User: The target is a response regulator transcription factor from a Paceibacterota bacterium.

Target sequence: MKKIMIIEDDKELQEMYKINFELAGYKVFQEMDGLEGISTIVDKKPDVILLDINMPNMDGFEFLKVMKNNTSINIPVIVCSDMSDKKTYDKSIEAGAISFLLKVDYSGKELVEKVDRIIKGIDL

Starting minibinder: SSEREEEKREQLEAVEELLLGVHDFLKERLKNAEDPEEKREILEQIKQVREKFNEITERILAEQ

Modelled complex:
Amino acid sequence: MKKIMIIEDDKELQEMYKINFELAGYKVFQEMDGLEGISTIVDKKPDVILLDINMPNMDGFEFLKVMKNNTSINIPVIVCSDMSDKKTYDKSIEAGAISFLLKVDYSGKELVEKVDRIIKGIDL
Amino acid sequence: SSEREEEKREQLEAVEELLLGVHDFLKERLKNAEDPEEKREILEQIKQVREKFNEITERILAEQ
């Protein structure tokens, strides 16, 4: 069973993500900000992290920086953002995200399919 | 077993590196904060993060 951690402060999005990833057979862990996400990574050991950028306390870029500086953990991070600008994309990739997805481009089912292809190494 | 002991060591190292990263982030925010209320919130976050990581560390050490 694959484990996904979803770090997103929008409760409605979190519920939609949970439903769709669970239907696809994922164990889902949900955190409301980057600080909570960092705290639980070692405990939950997710196989992949779906990360929003705009969050309180520790935003997605700050989260990525902490993960990039860690030499013992190699969990792939996929950014899923409302923002389409090149600067946000470039910062996410430079900070170590393996992929950048626009929320508007994916239904819940399509997002799950895309994430699954990314972690299998088929897509970017 | 020695395999289990090495797994614990790797987990503890990961926890320590994550804690250092979070501490660096929060200390930088604290240094740049000008509002007294924001400073108090950051100091509380530092305390809570340390407590949570101590709990995780103790749980890892107690595993058989």

Advisor: Every structure and binding effect here is computed, not measured.

User: What do the binder mutations p.Glu13Pro, p.Glu17Tyr, p.Phe25Met and p.Arg59Glu do?

Advisor: They are predicted to impair binding severely, leaving no reliable pose. In the starting binder, Glu17 hydrogen-bonds to target Thr71, Phe25 rests on target Met58 and Glu62, and Arg59 pairs with target Asp43. Charge reversal at 59 could repel that aspartate, and proline could distort the first helix, but neither is isolated. The start remains the incumbent.

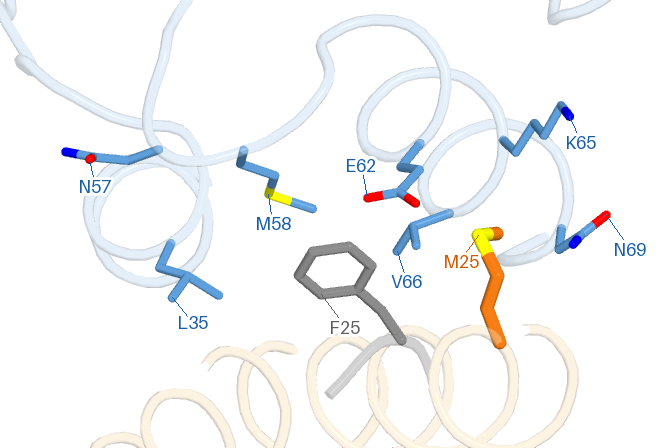
The p.Phe25Met site near target Met58 and Glu62, with the old side chain gray, the new one orange and target residues blue. The close-ups each come from a single predicted structure, whose polar contacts are dashed; the discussion ignores those that don't recur across predictions.

User: What about p.Ile56Thr, in the second helix?

Advisor: This is predicted to improve binding greatly and becomes the incumbent. Ile56 only grazes target Ser39, whereas threonine sits against target Val42 and Asp43 and hydrogen-bonds to the latter. With a methyl and a hydroxyl, it plausibly suits this border between greasy and charged surface.

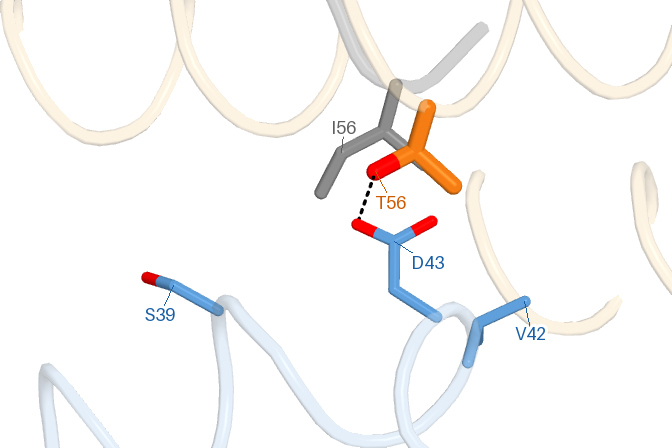
The p.Ile56Thr site with target Ser39, Val42 and Asp43.

User: Next, p.Leu18Arg, p.Lys52Arg, p.Arg59Ile and p.Ile60Asn?

Advisor: A large impairment of binding is predicted, with no dependable pose, so they are dropped. Binder Leu18 lies against target Ile38, Asn70 and Ile73, a largely nonpolar setting where a charge is probably costly. Isoleucine at 59 also cannot keep the salt bridge to target Asp43.

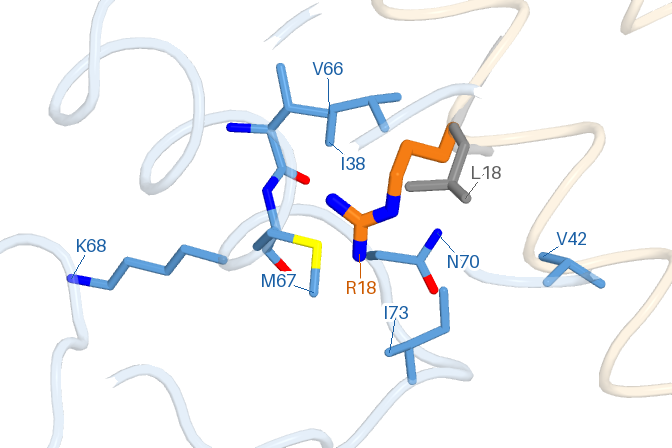
The p.Leu18Arg site, overlaid on the earlier pose, with target Ile38, Asn70 and Ile73.

User: And p.Ala14Val, p.Val15Ala, p.Phe25Tyr and p.Gln45Met?

Advisor: These are predicted to impair binding sharply, and the incumbent stays. No trustworthy pose emerges. Binder Ala14 lies close enough for a backbone hydrogen bond to target Asn70, so valine may crowd it, while shrinking Val15 may uncover target Val42. Methionine also cannot reproduce the hydrogen bond from binder Gln45 to target Asn57.

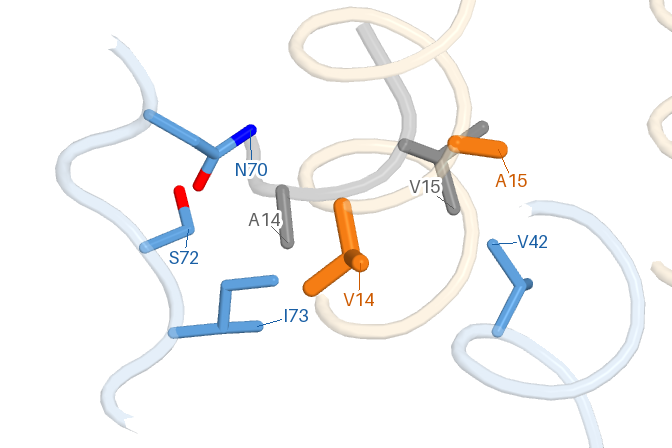
The p.Ala14Val and p.Val15Ala sites with target Val42, Asn70 and Ile73.

User: How does a trial of p.Glu13Asp, p.Leu26Tyr, p.Phe53His and p.Ile60Leu go?

Advisor: It is predicted to impair binding and is set aside. Binder Tyr26 gains a hydrogen bond to the target's Asn57 backbone, and Leu60 reaches target Asp43. However, His53 gives up phenylalanine's packing on target Ile38 and Ser39, and binder Ala14 loses its bond to target Asn70. The losses apparently outweigh the gains.

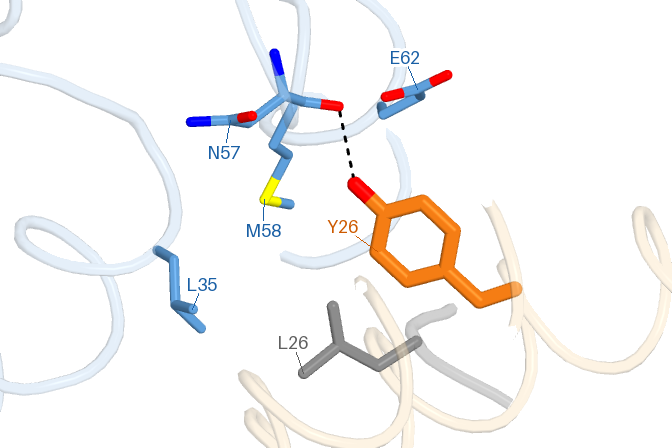
The p.Leu26Tyr site with target Leu35 and Asn57.

User: What happens with p.Gln11Leu, p.Leu18Phe and p.Val49Met?

Advisor: Together they are predicted to improve binding, giving a new incumbent. Binder Phe18 keeps leucine's contacts and adds target Ile41, Val66 and Met67, suggesting that the ring fills this hydrophobic hollow more fully. Leu11 settles on target Val42 and Met49 extends to target Ser39, although binder Gln45 loses its hold on target Leu35 and Asn57. No single mutation can be credited.

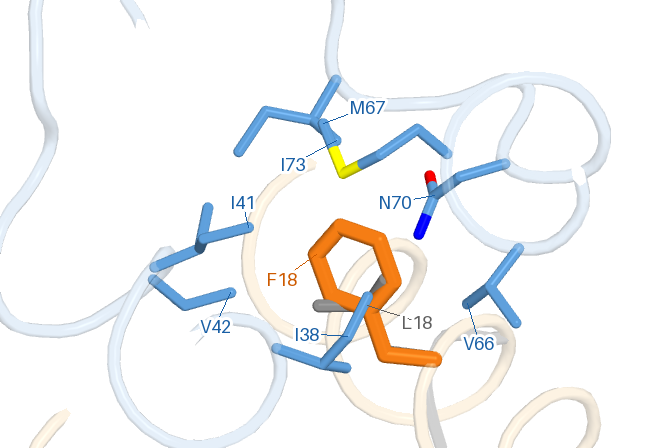
The p.Leu18Phe site with target Ile38, Ile41, Val66, Met67 and Ile73.

User: And p.Glu13Arg alone?

Advisor: Predicted binding is essentially unchanged, so Glu13 stays. Its hydrogen bond to target Ser72 gives way to arginine's glancing contact with target Thr71 and Ser72, which suggests that the bond contributes little.

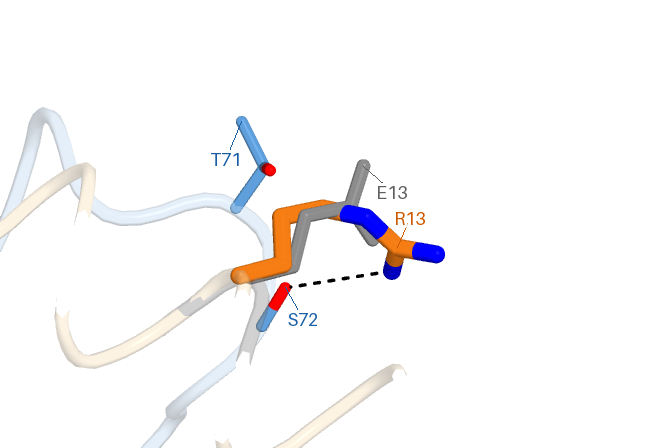
The p.Glu13Arg site with target Thr71 and Ser72.

User: What of p.Glu13Lys, p.Phe18Tyr, p.Arg29Gln and p.Ile60Val?

Advisor: The set is predicted to impair binding heavily and is discarded, with no convincing pose. Binder Arg29 and Ile60 only skim the target, and position 13 has tolerated a positive charge. Suspicion therefore falls on Tyr18, which may force a hydroxyl among the target's nonpolar side chains.

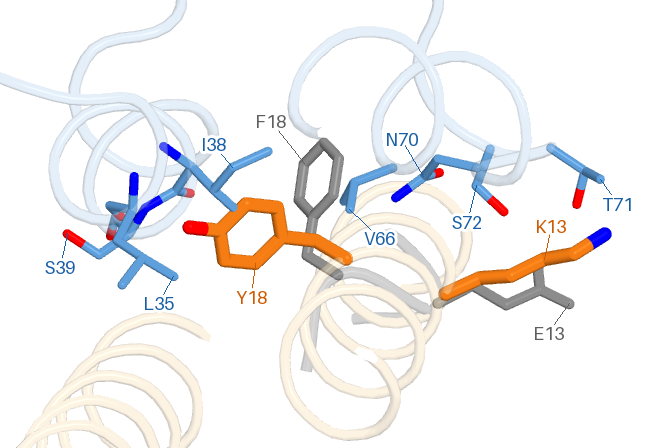
The p.Phe18Tyr and p.Glu13Lys sites, overlaid on the earlier pose, with target Ile38, Val66 and Ser72.

User: How about p.Glu17Tyr, p.Phe18Met, p.Val22Met and p.Met49Ile?

Advisor: They are predicted to impair binding greatly, so the incumbent holds. The binder docks differently: Met18 moves toward target Gly34, Leu35 and Phe63, and Met22 toward target Asp33 and Met58. Tyr17 lacks glutamate's hydrogen bonds to target Thr71 and Ser72, and Ile49 hardly reaches target Leu35. Hydrophobicity alone seems insufficient to hold the original arrangement.

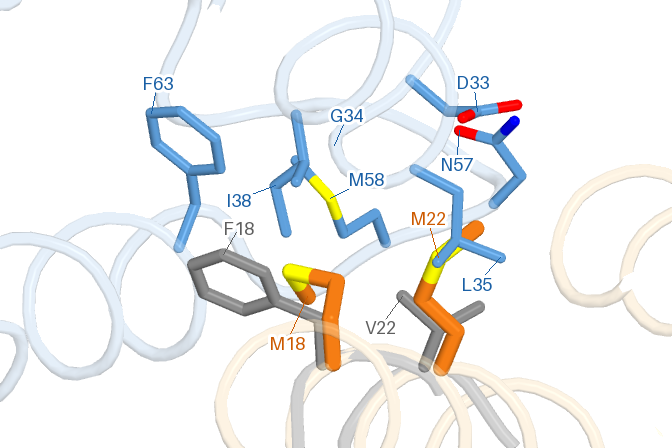
The p.Phe18Met and p.Val22Met sites, with the old binder overlaid on the new pose, near target Asp33, Leu35 and Phe63.

User: What does p.Phe53Tyr do by itself?

Advisor: It is predicted to impair binding drastically and is not kept. Binder Phe53 nestles against target Ile38 and Ser39, while the tyrosine variant finds no reliable pose. The only difference is a hydroxyl, which presumably lacks room or a bonding partner there.

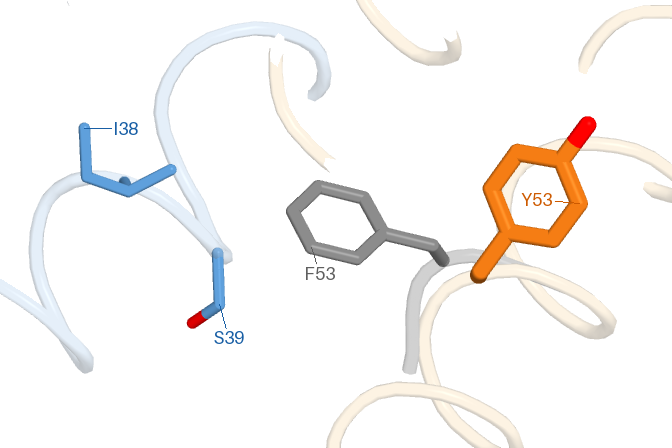
The p.Phe53Tyr site, overlaid on the earlier pose, with target Ile38 and Ser39.

User: And p.Arg9Ala, p.Glu17Gln and p.Phe53Tyr together?

Advisor: Again the prediction is greatly impaired binding, and the incumbent stays. In a different pose, binder Gln17 merely brushes target Val66, and Tyr53 target Leu35. Position 9 makes no lasting contact either way. Since Tyr53 is damaging alone, this says little about Gln17.

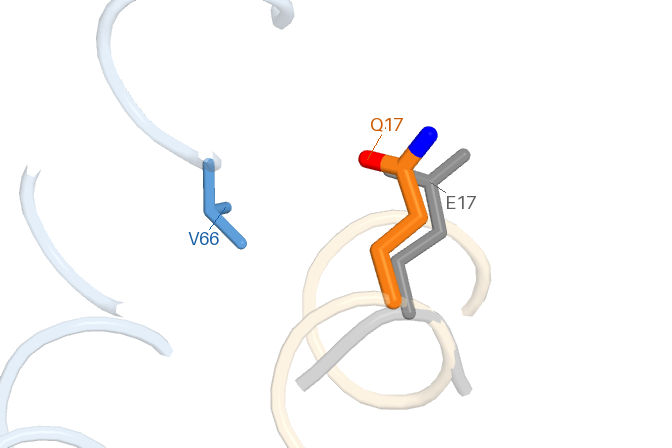
The p.Glu17Gln site, with the old binder overlaid on the new pose, near target Val66.

User: Next, p.Phe18Val, p.Phe25Ile, p.Leu26Trp and p.Arg29Ala?

Advisor: These are predicted to impair binding severely, yield no credible pose and are dropped. The binder loses the Phe18 ring from the hollow and the Phe25 ring from target Leu35, Asn57, Met58 and Glu62. Smaller branched side chains probably cover neither patch, though bulky Trp26 could also contribute.

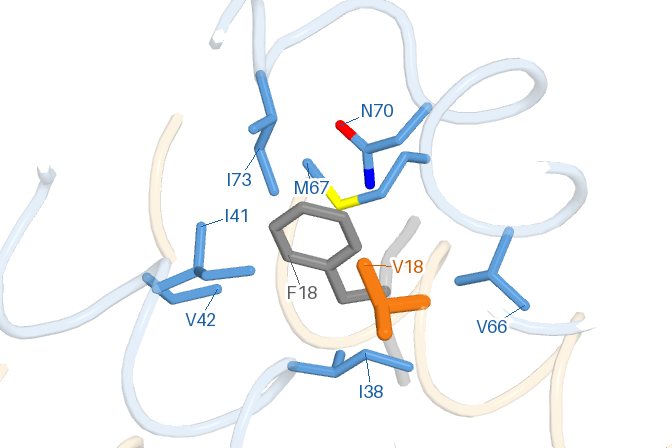
The p.Phe18Val site with target Ile38, Val42, Val66 and Ile73.

User: What comes of p.Glu10Arg, p.Glu17Gln, p.Glu44Gln and p.Lys52Arg?

Advisor: This trial is predicted to improve binding and becomes the incumbent. Binder Arg10 hydrogen-bonds to the target's Ser72 backbone, which glutamate scarcely reaches, and Gln17 keeps hydrogen bonds to target Thr71 and Ser72. Arg52 rests on target Ser39, giving up lysine's salt bridge to target Glu36, while position 44 stays off the interface. Better pairing with the target's loop may explain the gain, but no mutation is isolated.

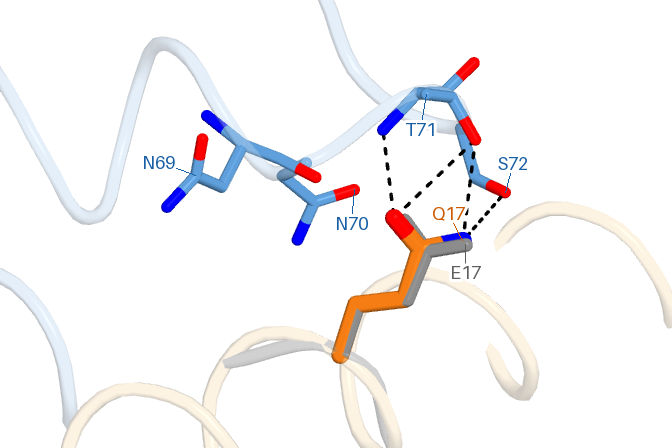
The p.Glu17Gln site with target Asn70, Thr71 and Ser72.

User: How does p.Phe53Tyr fare on this incumbent?

Advisor: It is predicted to impair binding strongly, so Phe53 stays. Tyrosine leaves target Ile38 and Ser39 and just grazes target Leu35. The pose shifts, separating binder Ala14 from target Ile73 and binder Val15 from target Val42, so the hydroxyl appears to disturb both helices.

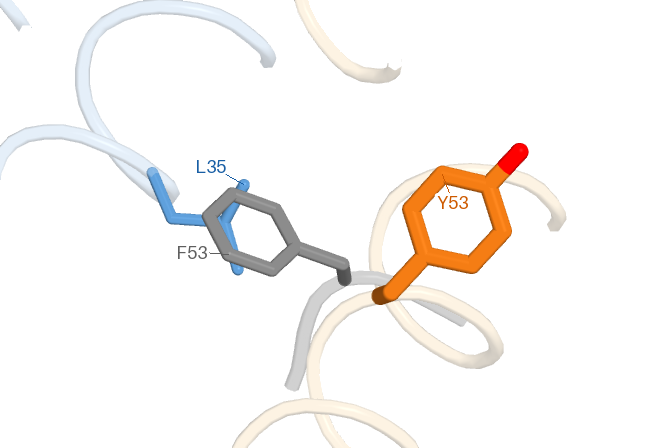
The p.Phe53Tyr site, with the old binder overlaid on the new pose, near target Leu35.

User: And p.Glu28Arg and p.Asn32Ala alongside p.Phe53Tyr?

Advisor: Binding is predicted to be much impaired, and none is retained. Binder Arg28 gains a salt bridge to target Glu62, and position 32 makes no stable contact. Tyr53 keeps target Ile38 but loses Ser39, and binder Val15 again leaves target Val42. The new charge pair apparently cannot offset the disturbed packing.

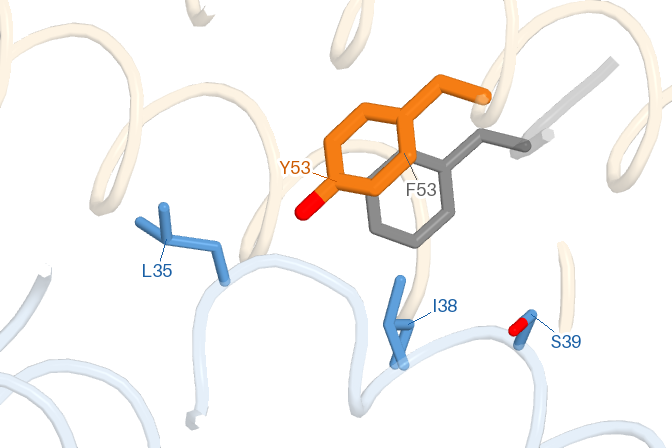
The p.Phe53Tyr site with target Leu35, Ile38 and Ser39.

User: What about p.Glu37Lys?

Advisor: Predicted binding stays about level, and the incumbent stands. Neither side chain at this second-helix position holds a contact with the target, which probably explains the indifference to charge.

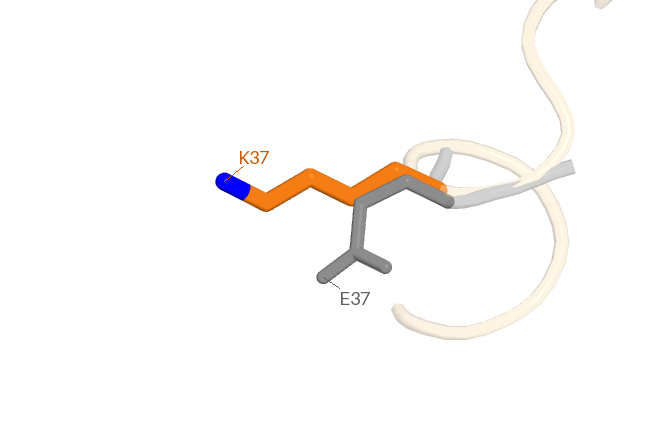
The p.Glu37Lys site, with no target residue close enough to draw.

User: Which design is best overall?

Advisor: The best carries p.Glu10Arg, p.Gln11Leu, p.Glu17Gln, p.Leu18Phe, p.Glu44Gln, p.Val49Met, p.Lys52Arg and p.Ile56Thr. It is predicted to bind far better than the start, with a confidently modelled interface.

Final sequence: SSEREEEKRRLLEAVEQFLLGVHDFLKERLKNAEDPEEKREILQQIKQMRERFNETTERILAEQ

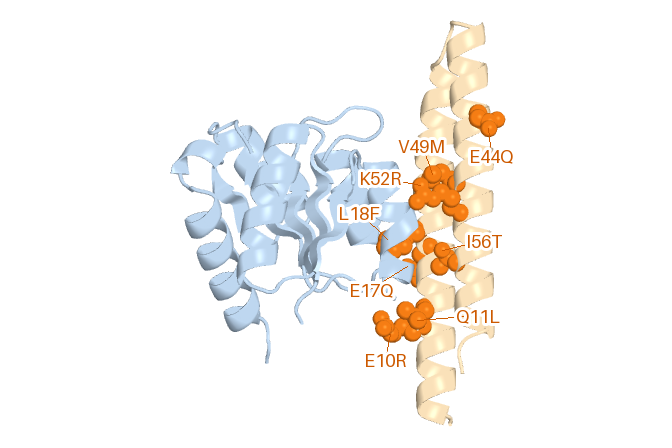
The final complex, with the target pale blue, the binder pale orange and side chains that differ from the start as orange spheres.

User: So what does this target want from a binder?

Advisor: The predictions favor a close-fitting hydrophobic center. Binder Phe18 fills the hollow around target Ile38, Val42, Val66 and Ile73, Phe53 covers target Ile38 and Ser39, and Phe25 lies over target Leu35 and Met58. Small Ala14 and nonpolar Leu11, Val15 and Val22 complete the binder's packing.

At the edges, they favor polar partners: binder Thr56 and Arg59 for target Asp43, and binder Arg10 and Gln17 for the target's Thr71 and Ser72 loop. Thr56 is the one gain traced to a single mutation, while positions 13 and 37 tolerate charge reversal.

The clearest thing to avoid is tyrosine at binder position 53. On evidence from combined mutations only, the predictions also disfavor histidine there, polar or smaller residues at 18, replacing Phe25, tyrosine at 17 and losing the positive charge at 59.